Scientist: What surface does the binder cover on the bacterial ribosomal silencing factor RsfS?

Colleague: Its two helices and connecting loop lie across strands, loops and a helical stretch, where hydrophobic side chains mix with aspartates. The structures, and every verdict on whether binding rises, falls or holds, come from computation rather than measurement.

Scientist: The target sequence is: MEKIVFLGNAKFLSDQVKIQKIIKKLMDKKAKDIVIIDLRNFNHITDFFIICTCESSNHRKAVIESLEEEMKNLNISILFSDFNPLSQWNVLDLDDVIVHVFEEEARRFYDIEGLWSDAPQIKISENL

The starting binder is: DEEERLREIERLIKRRERVDEKLEERLDRIASSFPDGNFFDVEPFIEYMEHFRRRFQRRIEKALQ

This is the structural model for those sequences.
Amino acid sequence: MEKIVFLGNAKFLSDQVKIQKIIKKLMDKKAKDIVIIDLRNFNHITDFFIICTCESSNHRKAVIESLEEEMKNLNISILFSDFNPLSQWNVLDLDDVIVHVFEEEARRFYDIEGLWSDAPQIKISENL
Amino acid sequence: DEEERLREIERLIKRRERVDEKLEERLDRIASSFPDGNFFDVEPFIEYMEHFRRRFQRRIEKALQ
Repeated sequence: MEKIVFLGNAKFLSDQVKIQKIIKKLMDKKAKDIVIIDLRNFNHITDFFIICTCESSNHRKAVIESLEEEMKNLNISILFSDFNPLSQWNVLDLDDVIVHVFEEEARRFYDIEGLWSDAPQIKISENL
Repeated sequence: DEEERLREIERLIKRRERVDEKLEERLDRIASSFPDGNFFDVEPFIEYMEHFRRRFQRRIEKALQ
């Protein structure tokens, strides 16, 4: 990839680097339909959600493990991480950023994006 | 400075109420969809949202100090 992923409405300083590294890893691992939701003015759970879609339980496992490894190498705290092979929704809590890893049907069913539809949302293009 | 802290607490409480309303509405939709031939349940939604609510409470407690 010759270009760095552009985050659109990214106006944050310290979170920008964390988000860029997460997005790069998700793309390297072929996660699809990556969306960033900017929650800084909409709730106090966290500052950002990053949501992506994987094709299988093994794919979700690979994505989560790769993110965990990279966060540990960067000394970034992991507050919560789960994986259940029977689940189609896993969460990685990185404090100011929470990553949601779904399979497509679960993503549509739980509709976290619709829950925060009033917040700015950035769709990441795989061709960038 | 004490006045600004109290205003922040009031703002956080109002945001929590708004978030709670959104979460309750979504929970009702998920619960009414079960069981339509899928294995998606309300339980994962509840568990993750309870985790997130504990983080919200910590932010309010920090604003109180």

Each trial builds on the best design so far. What about H51Y with R55K, in the second helix? His51 touches the target's Phe80 and Asp93, while Arg55 rests on Ile45 and forms salt bridges with Asp93 and Asp95.

Colleague: The modelled interface improves, and both are kept. Tyr51 preserves the hydrogen bond to the target's Asp93 and also packs against it. Lys55 retains the Asp93 salt bridge and bonds to Asp95's backbone. The larger ring may cover this patch better, though neither replacement is tested alone.

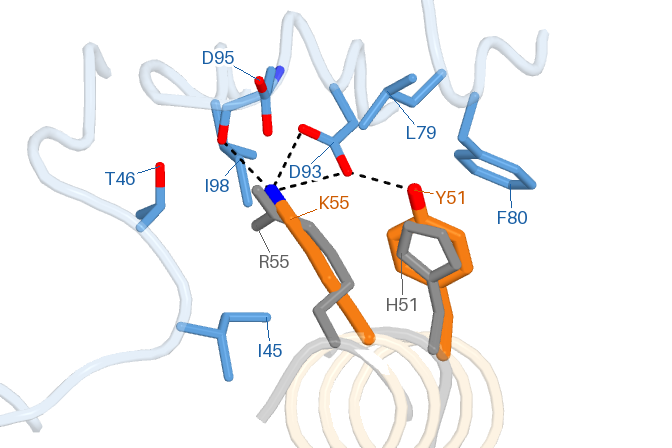
H51Y and R55K near the target's Phe80, Asp93 and Asp95, with old side chains gray, new ones orange and target residues blue. The close-ups each come from a single predicted structure, whose polar contacts are dashed; the text counts only contacts that most of the models share.

Scientist: And I30S with Y51F? Ile30, in the first helix, contacts the target's Phe109, and Tyr51 contacts Phe80 and Asp93.

Colleague: The pair is computed to be strongly unfavorable and is dropped. No reliable binding arrangement emerges. Losing either a hydrophobic side chain or the hydroxyl that bonds to the target's Asp93 could be responsible.

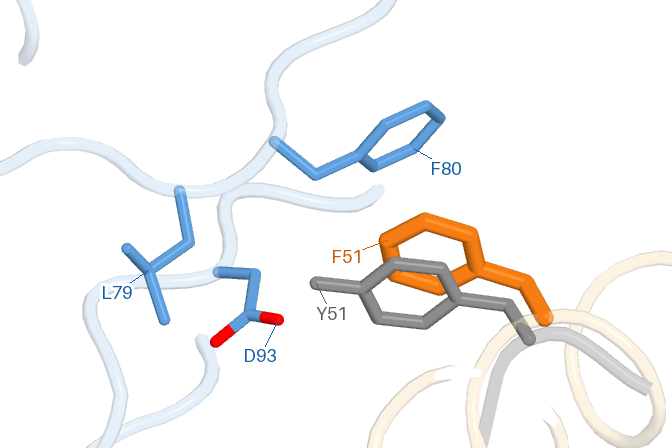
Y51F beside the target's Leu79, Phe80 and Asp93.

Scientist: How about I30L with F40M? Ile30 meets the target's Phe109, and Phe40, in the loop, lies against Gln88, Glu105, Ala106 and Phe109.

Colleague: These are computed to be favorable and carry forward. Leu30 reaches the target's Tyr110 as well as Phe109, while Met40 keeps the old contacts except Gln88. Leucine's shape may suit that aromatic pair, but methionine could share the credit.

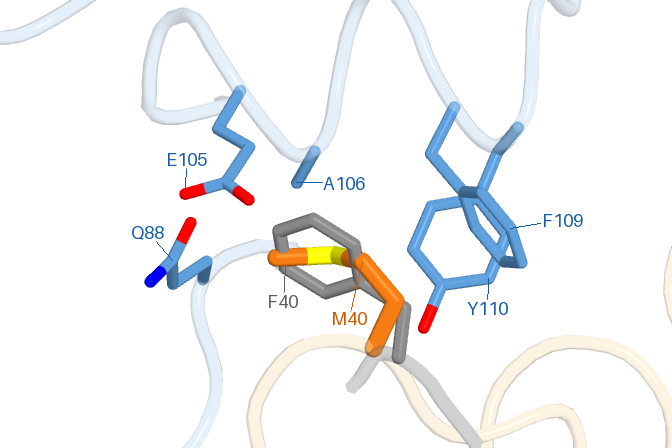
F40M beside the target's Gln88, Glu105, Ala106 and Phe109.

Scientist: What of F52H with K55H? Phe52 sits on the target's Ile45, Ile98 and His100, and Lys55 pairs with Asp93.

Colleague: The modelled interface deteriorates sharply, so both are discarded. His52 trades its old contacts for the target's His44, and His55 makes a hydrogen bond to Asp93 in place of the salt bridge. Polar, mostly uncharged histidine probably supplies neither the hydrophobic cover nor the charge needed here.

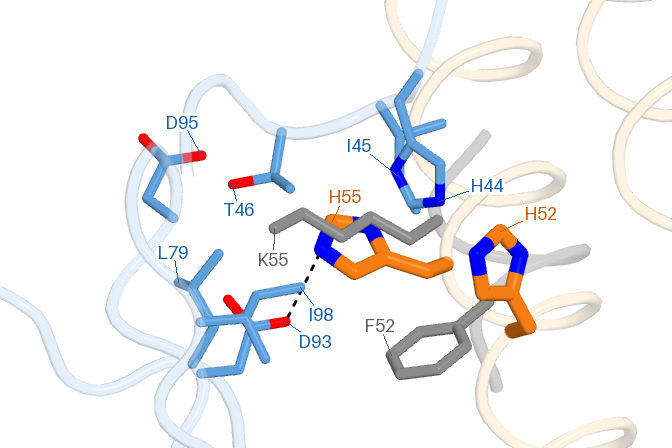
F52H and K55H near the target's His44, Ile45, Asp93 and Ile98.

Scientist: Take S33A with P44R. The binder's Ser33 grazes the target's Phe109, and Pro44 only brushes Trp89 and Tyr110.

Colleague: That is computed to be unfavorable and is left behind. Ala33 stays peripheral, while Arg44 gains a salt bridge to the target's Asp82 and hydrogen bonds to Ser87 and Trp89's backbone. Losses elsewhere may outweigh these: the binder's Met40 leaves Glu105 and Ala106, and its Lys22 loses Asp118.

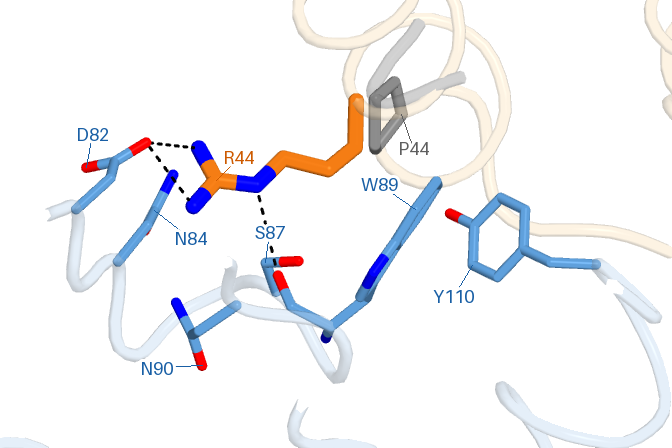
P44R near the target's Asp82, Ser87 and Trp89.

Scientist: What happens with R15M and K22W, in the first helix? Arg15 touches the target's Asn43 and His44. Lys22 bonds to Leu115's backbone, rests on Trp116 and pairs with Asp118.

Colleague: The modelled interface deteriorates, and neither stays. The binder shifts, with Met15 on the target's Trp116 and Trp22 against Trp89, Tyr110, Ile112 and Leu115. The binder's Arg18 takes over lysine's partners, but its Arg26 loses the Asp111 salt bridge. The bulky ring may gain packing by displacing its neighbors.

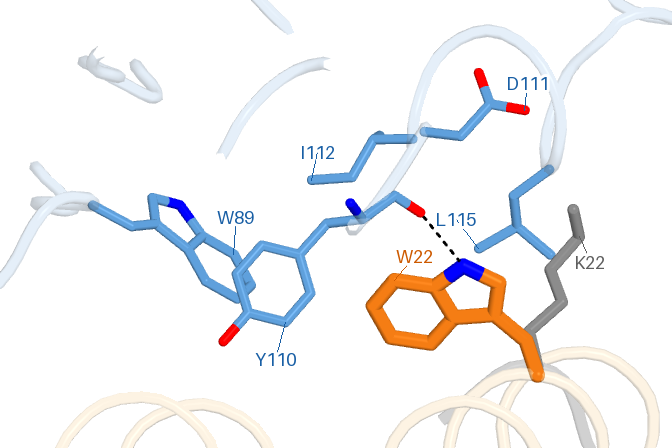
K22W near the target's Trp89, Tyr110, Ile112 and Leu115, with the old binder laid onto the new pose.

Scientist: And F45L with R59K? The binder's Phe45 lies on the target's Trp89 and Tyr110, while Arg59 touches Ile45 and bonds to its backbone.

Colleague: Together they are computed to be unfavorable and are set aside. Leu45 keeps the same partners, but Lys59 loses the hydrogen bond and scarcely reaches the target's Ile45. That loss, or leucine's smaller surface, may account for it.

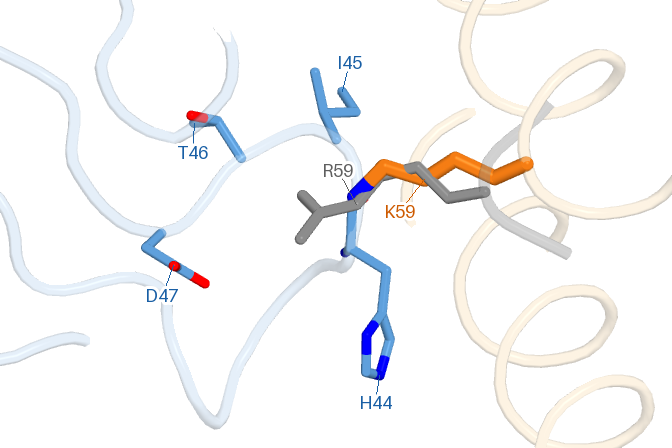
R59K beside the target's His44, Ile45 and Thr46.

Scientist: What about P35S with R59Y? Pro35, in the loop, skims the target's Phe109, and Arg59 holds Ile45's backbone.

Colleague: The modelled interface is essentially unchanged, so the best design so far stands. Ser35 has no lasting contact, and Tyr59 hydrogen-bonds to the target's Asp95. The binder's Lys55 gains a salt bridge there while its Tyr48 loses some contacts, so gains and losses may cancel.

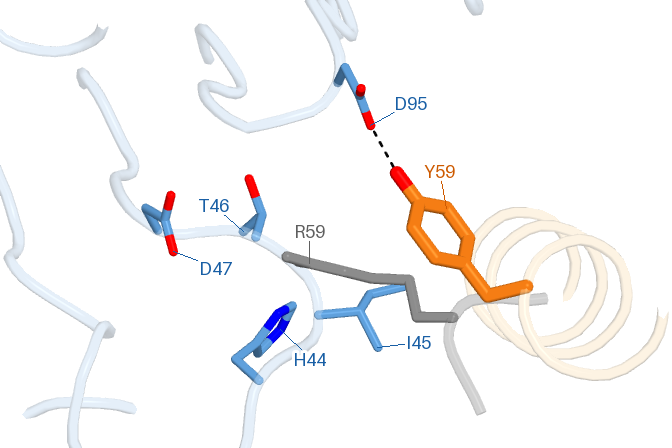
R59Y near the target's Ile45 and Asp95.

Scientist: Consider V19T with F45L. The binder's Val19 touches the target's Trp116, and Phe45 touches Trp89 and Tyr110.

Colleague: This time the modelled interface deteriorates, and both are dropped. Thr19 exchanges hydrophobic packing for a hydrogen bond to the target's His44. Leu45 again keeps its partners. Its presence in both unfavorable pairs suggests an aromatic ring fits better there, without proving it.

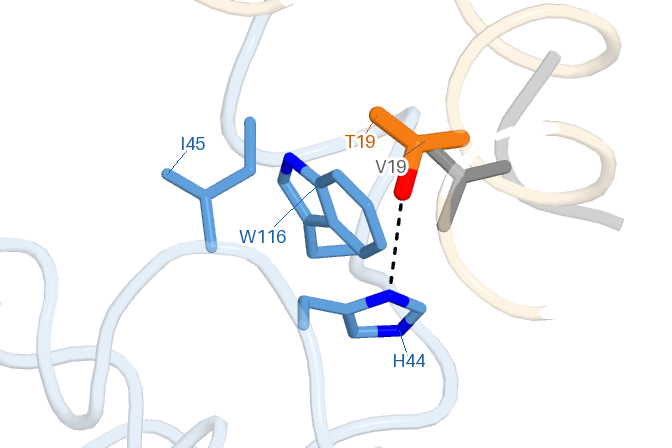
V19T near the target's His44 and Trp116.

Scientist: How does K22W fare with Y48R? Lys22 engages the target's Leu115, Trp116 and Asp118. Tyr48 packs against Phe80, Asp82, Trp89 and Val91, bonding to Asp82 and Trp89's backbone.

Colleague: The combination is computed to be unfavorable and is not kept. The binder shifts again, with Trp22 on the target's Tyr110, Ile112 and Leu115. Arg48 forms a salt bridge with Asp82 but loses Phe80. The new charge apparently cannot offset the lost ring or the shift.

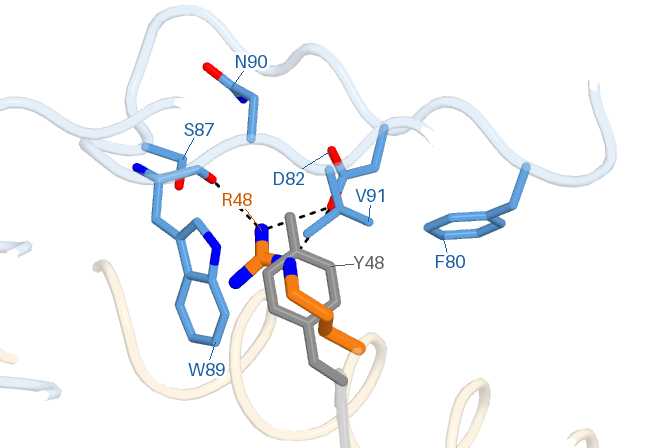
Y48R near the target's Phe80, Asp82, Trp89 and Val91.

Scientist: And M40K with F56K? Met40 lies on the target's Glu105, Ala106 and Phe109, and Phe56 covers His44 and Ile45.

Colleague: With these the modelled interface deteriorates, and they are discarded. Lys40 finds no stable partner, although Lys56 still touches the target's His44 and Ile45. Charged side chains probably make poor substitutes on these partly hydrophobic patches.

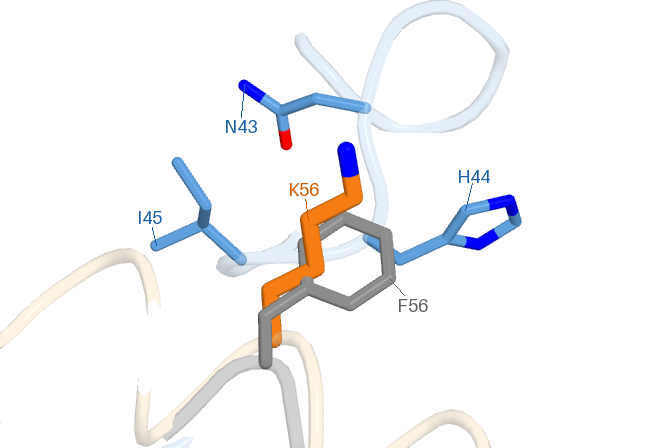
F56K beside the target's Asn43, His44 and Ile45.

Scientist: What about K22E with L30M? Lys22 meets the target's Leu115, Trp116 and Asp118, and Leu30 meets Phe109 and Tyr110.

Colleague: They are computed to be unfavorable, so neither is adopted. Met30 keeps both partners, whereas Glu22 hardly touches the target's Leu115. Charge reversal is the likelier cause, since glutamate cannot donate a hydrogen bond to that backbone and would repel Asp118.

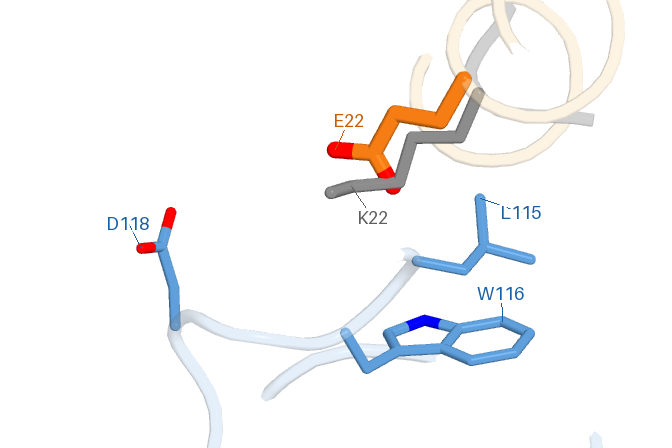
K22E near the target's Leu115, Trp116 and Asp118.

Scientist: Take R26L with F56Q. Arg26 bonds to the backbone of the target's Tyr110 and Asp111, forms a salt bridge with Asp111 and touches Leu115. Phe56 covers His44 and Ile45.

Colleague: The modelled interface deteriorates greatly, and the pair is dropped. Leu26 packs on the target's Tyr110 and Leu115 but makes no polar links. Gln56 keeps its partners and bonds to His44's backbone. The missing polar links or the missing ring could each be costly.

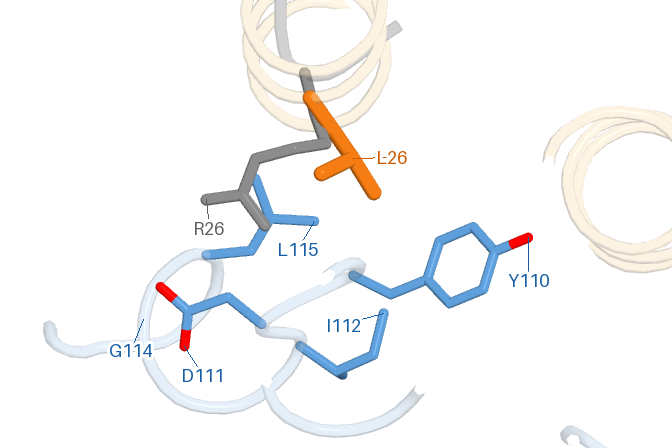
R26L near the target's Tyr110, Asp111 and Leu115.

Scientist: What about R26Q with F56Y, starting from those same contacts?

Colleague: This pair is computed to be favorable and joins the best design so far. Gln26 keeps the bond to the target's Tyr110 backbone, and Tyr56 packs on Ile45 and bonds to its backbone. The binder shifts, bringing its Arg15 against Ile45 and Thr46. Salt bridges to Asp111 from position 26 and to Asp118 from Lys22 disappear, so backbone hydrogen bonds may matter more than those charge pairs.

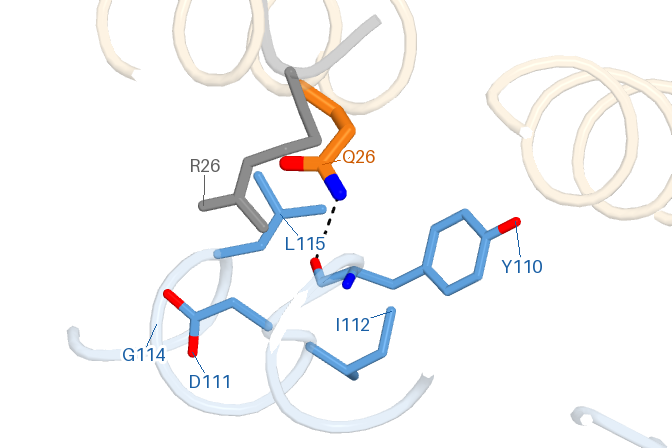
R26Q near the target's Tyr110, Asp111 and Leu115.

Scientist: And E25Q with Y48H? Glu25 rests on the target's Leu115, and Tyr48 spans Phe80, Asp82, Trp89 and Val91.

Colleague: Here the modelled interface deteriorates, and both are left out. Gln25 keeps its contact. His48 still bonds to the target's Asp82 but loses Phe80 and the bond to Trp89's backbone, probably because it is shorter than tyrosine.

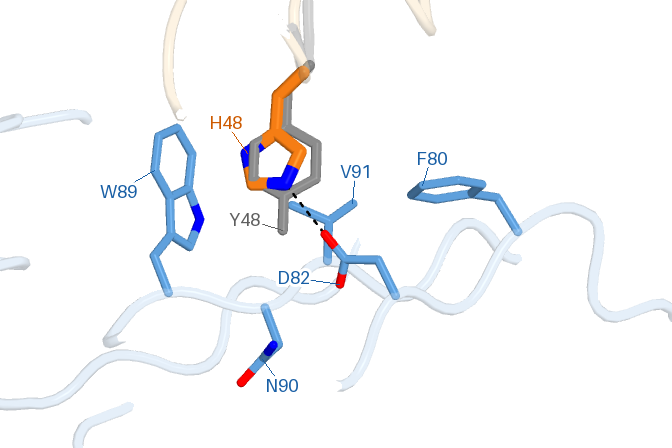
Y48H near the target's Phe80, Asp82 and Trp89.

Scientist: How about L23D with Q26L? Leu23 has no consistent target contact, while Gln26 touches the target's Leu115 and bonds to Tyr110's backbone.

Colleague: That is computed to be highly unfavorable and is discarded. The binder has no dependable placement. Leucine again removes a hydrogen-bond donor at position 26, though Asp23 might also disturb the binder's own helix packing.

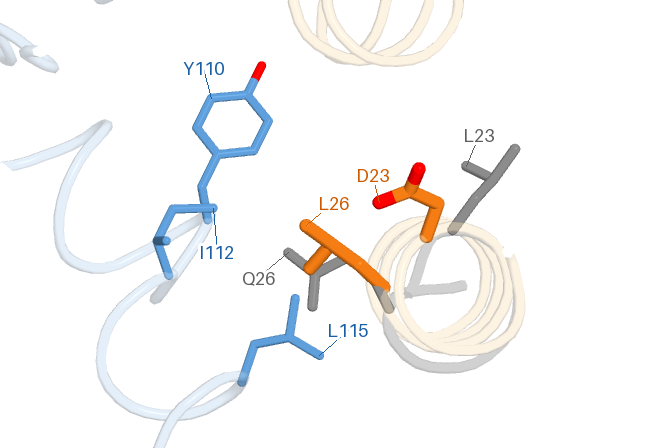
L23D and Q26L near the target's Tyr110, Ile112 and Leu115.

Scientist: And K22R with D41S? Lys22 lies on the target's Leu115 and Trp116, bonding to Leu115's backbone. The binder's Asp41 bonds through its own backbone to Tyr110.

Colleague: The modelled interface deteriorates, so neither is retained. Ser41 preserves its bond. Arg22 gives up the backbone bond but gains a hydrogen bond to the target's His44 and a salt bridge with Asp118. The contacts don't clearly explain the decline.

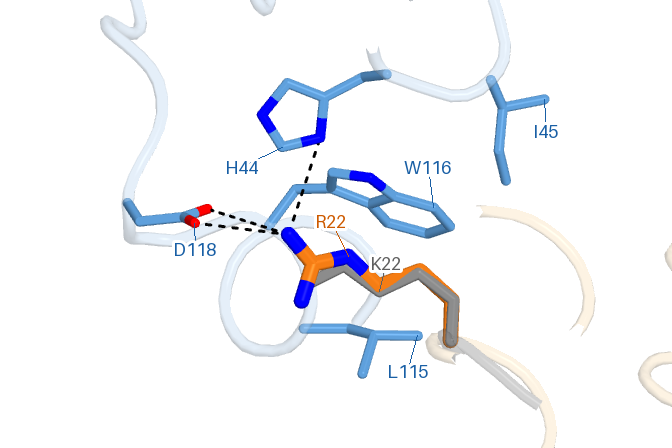
K22R near the target's His44, Leu115, Trp116 and Asp118.

Scientist: Which design comes out best overall?

Colleague: The one carrying R26Q, I30L, F40M, H51Y, R55K and F56Y. Its interface is confidently modelled, and its predicted binding is far better than the starting design's. Its sequence is: DEEERLREIERLIKRRERVDEKLEEQLDRLASSFPDGNFMDVEPFIEYMEYFRRKYQRRIEKALQ

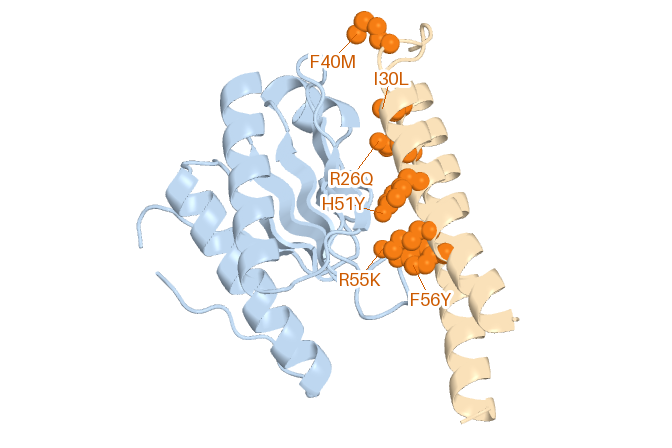
The final complex, with the target pale blue, the binder pale orange and side chains that differ from the start as orange spheres.

Scientist: So what does this target want from a binder?

Colleague: Since replacements came in pairs, single-position preferences are inferences. In the second helix, the predictions favor aromatic rings: Phe45 on the target's Trp89 and Tyr110, Tyr48 reaching Phe80 and Asp82, Tyr51 bonding to Asp93, and Phe52 and Tyr56 covering Ile45. Lys55 supplies positive charge for the target's Asp93 and Asp95.

In the first helix, they favor hydrogen-bond donors for the target's backbone, with Arg15 at His44, Lys22 at Leu115 and Gln26 at Tyr110, plus hydrophobic Leu30 against Phe109.

They disfavor designs with smaller or charged substitutes for those rings, leucine at 26, serine at 30, or tryptophan or glutamate at 22. A new salt bridge alone is no assurance of better predicted binding when packing or backbone bonds are lost.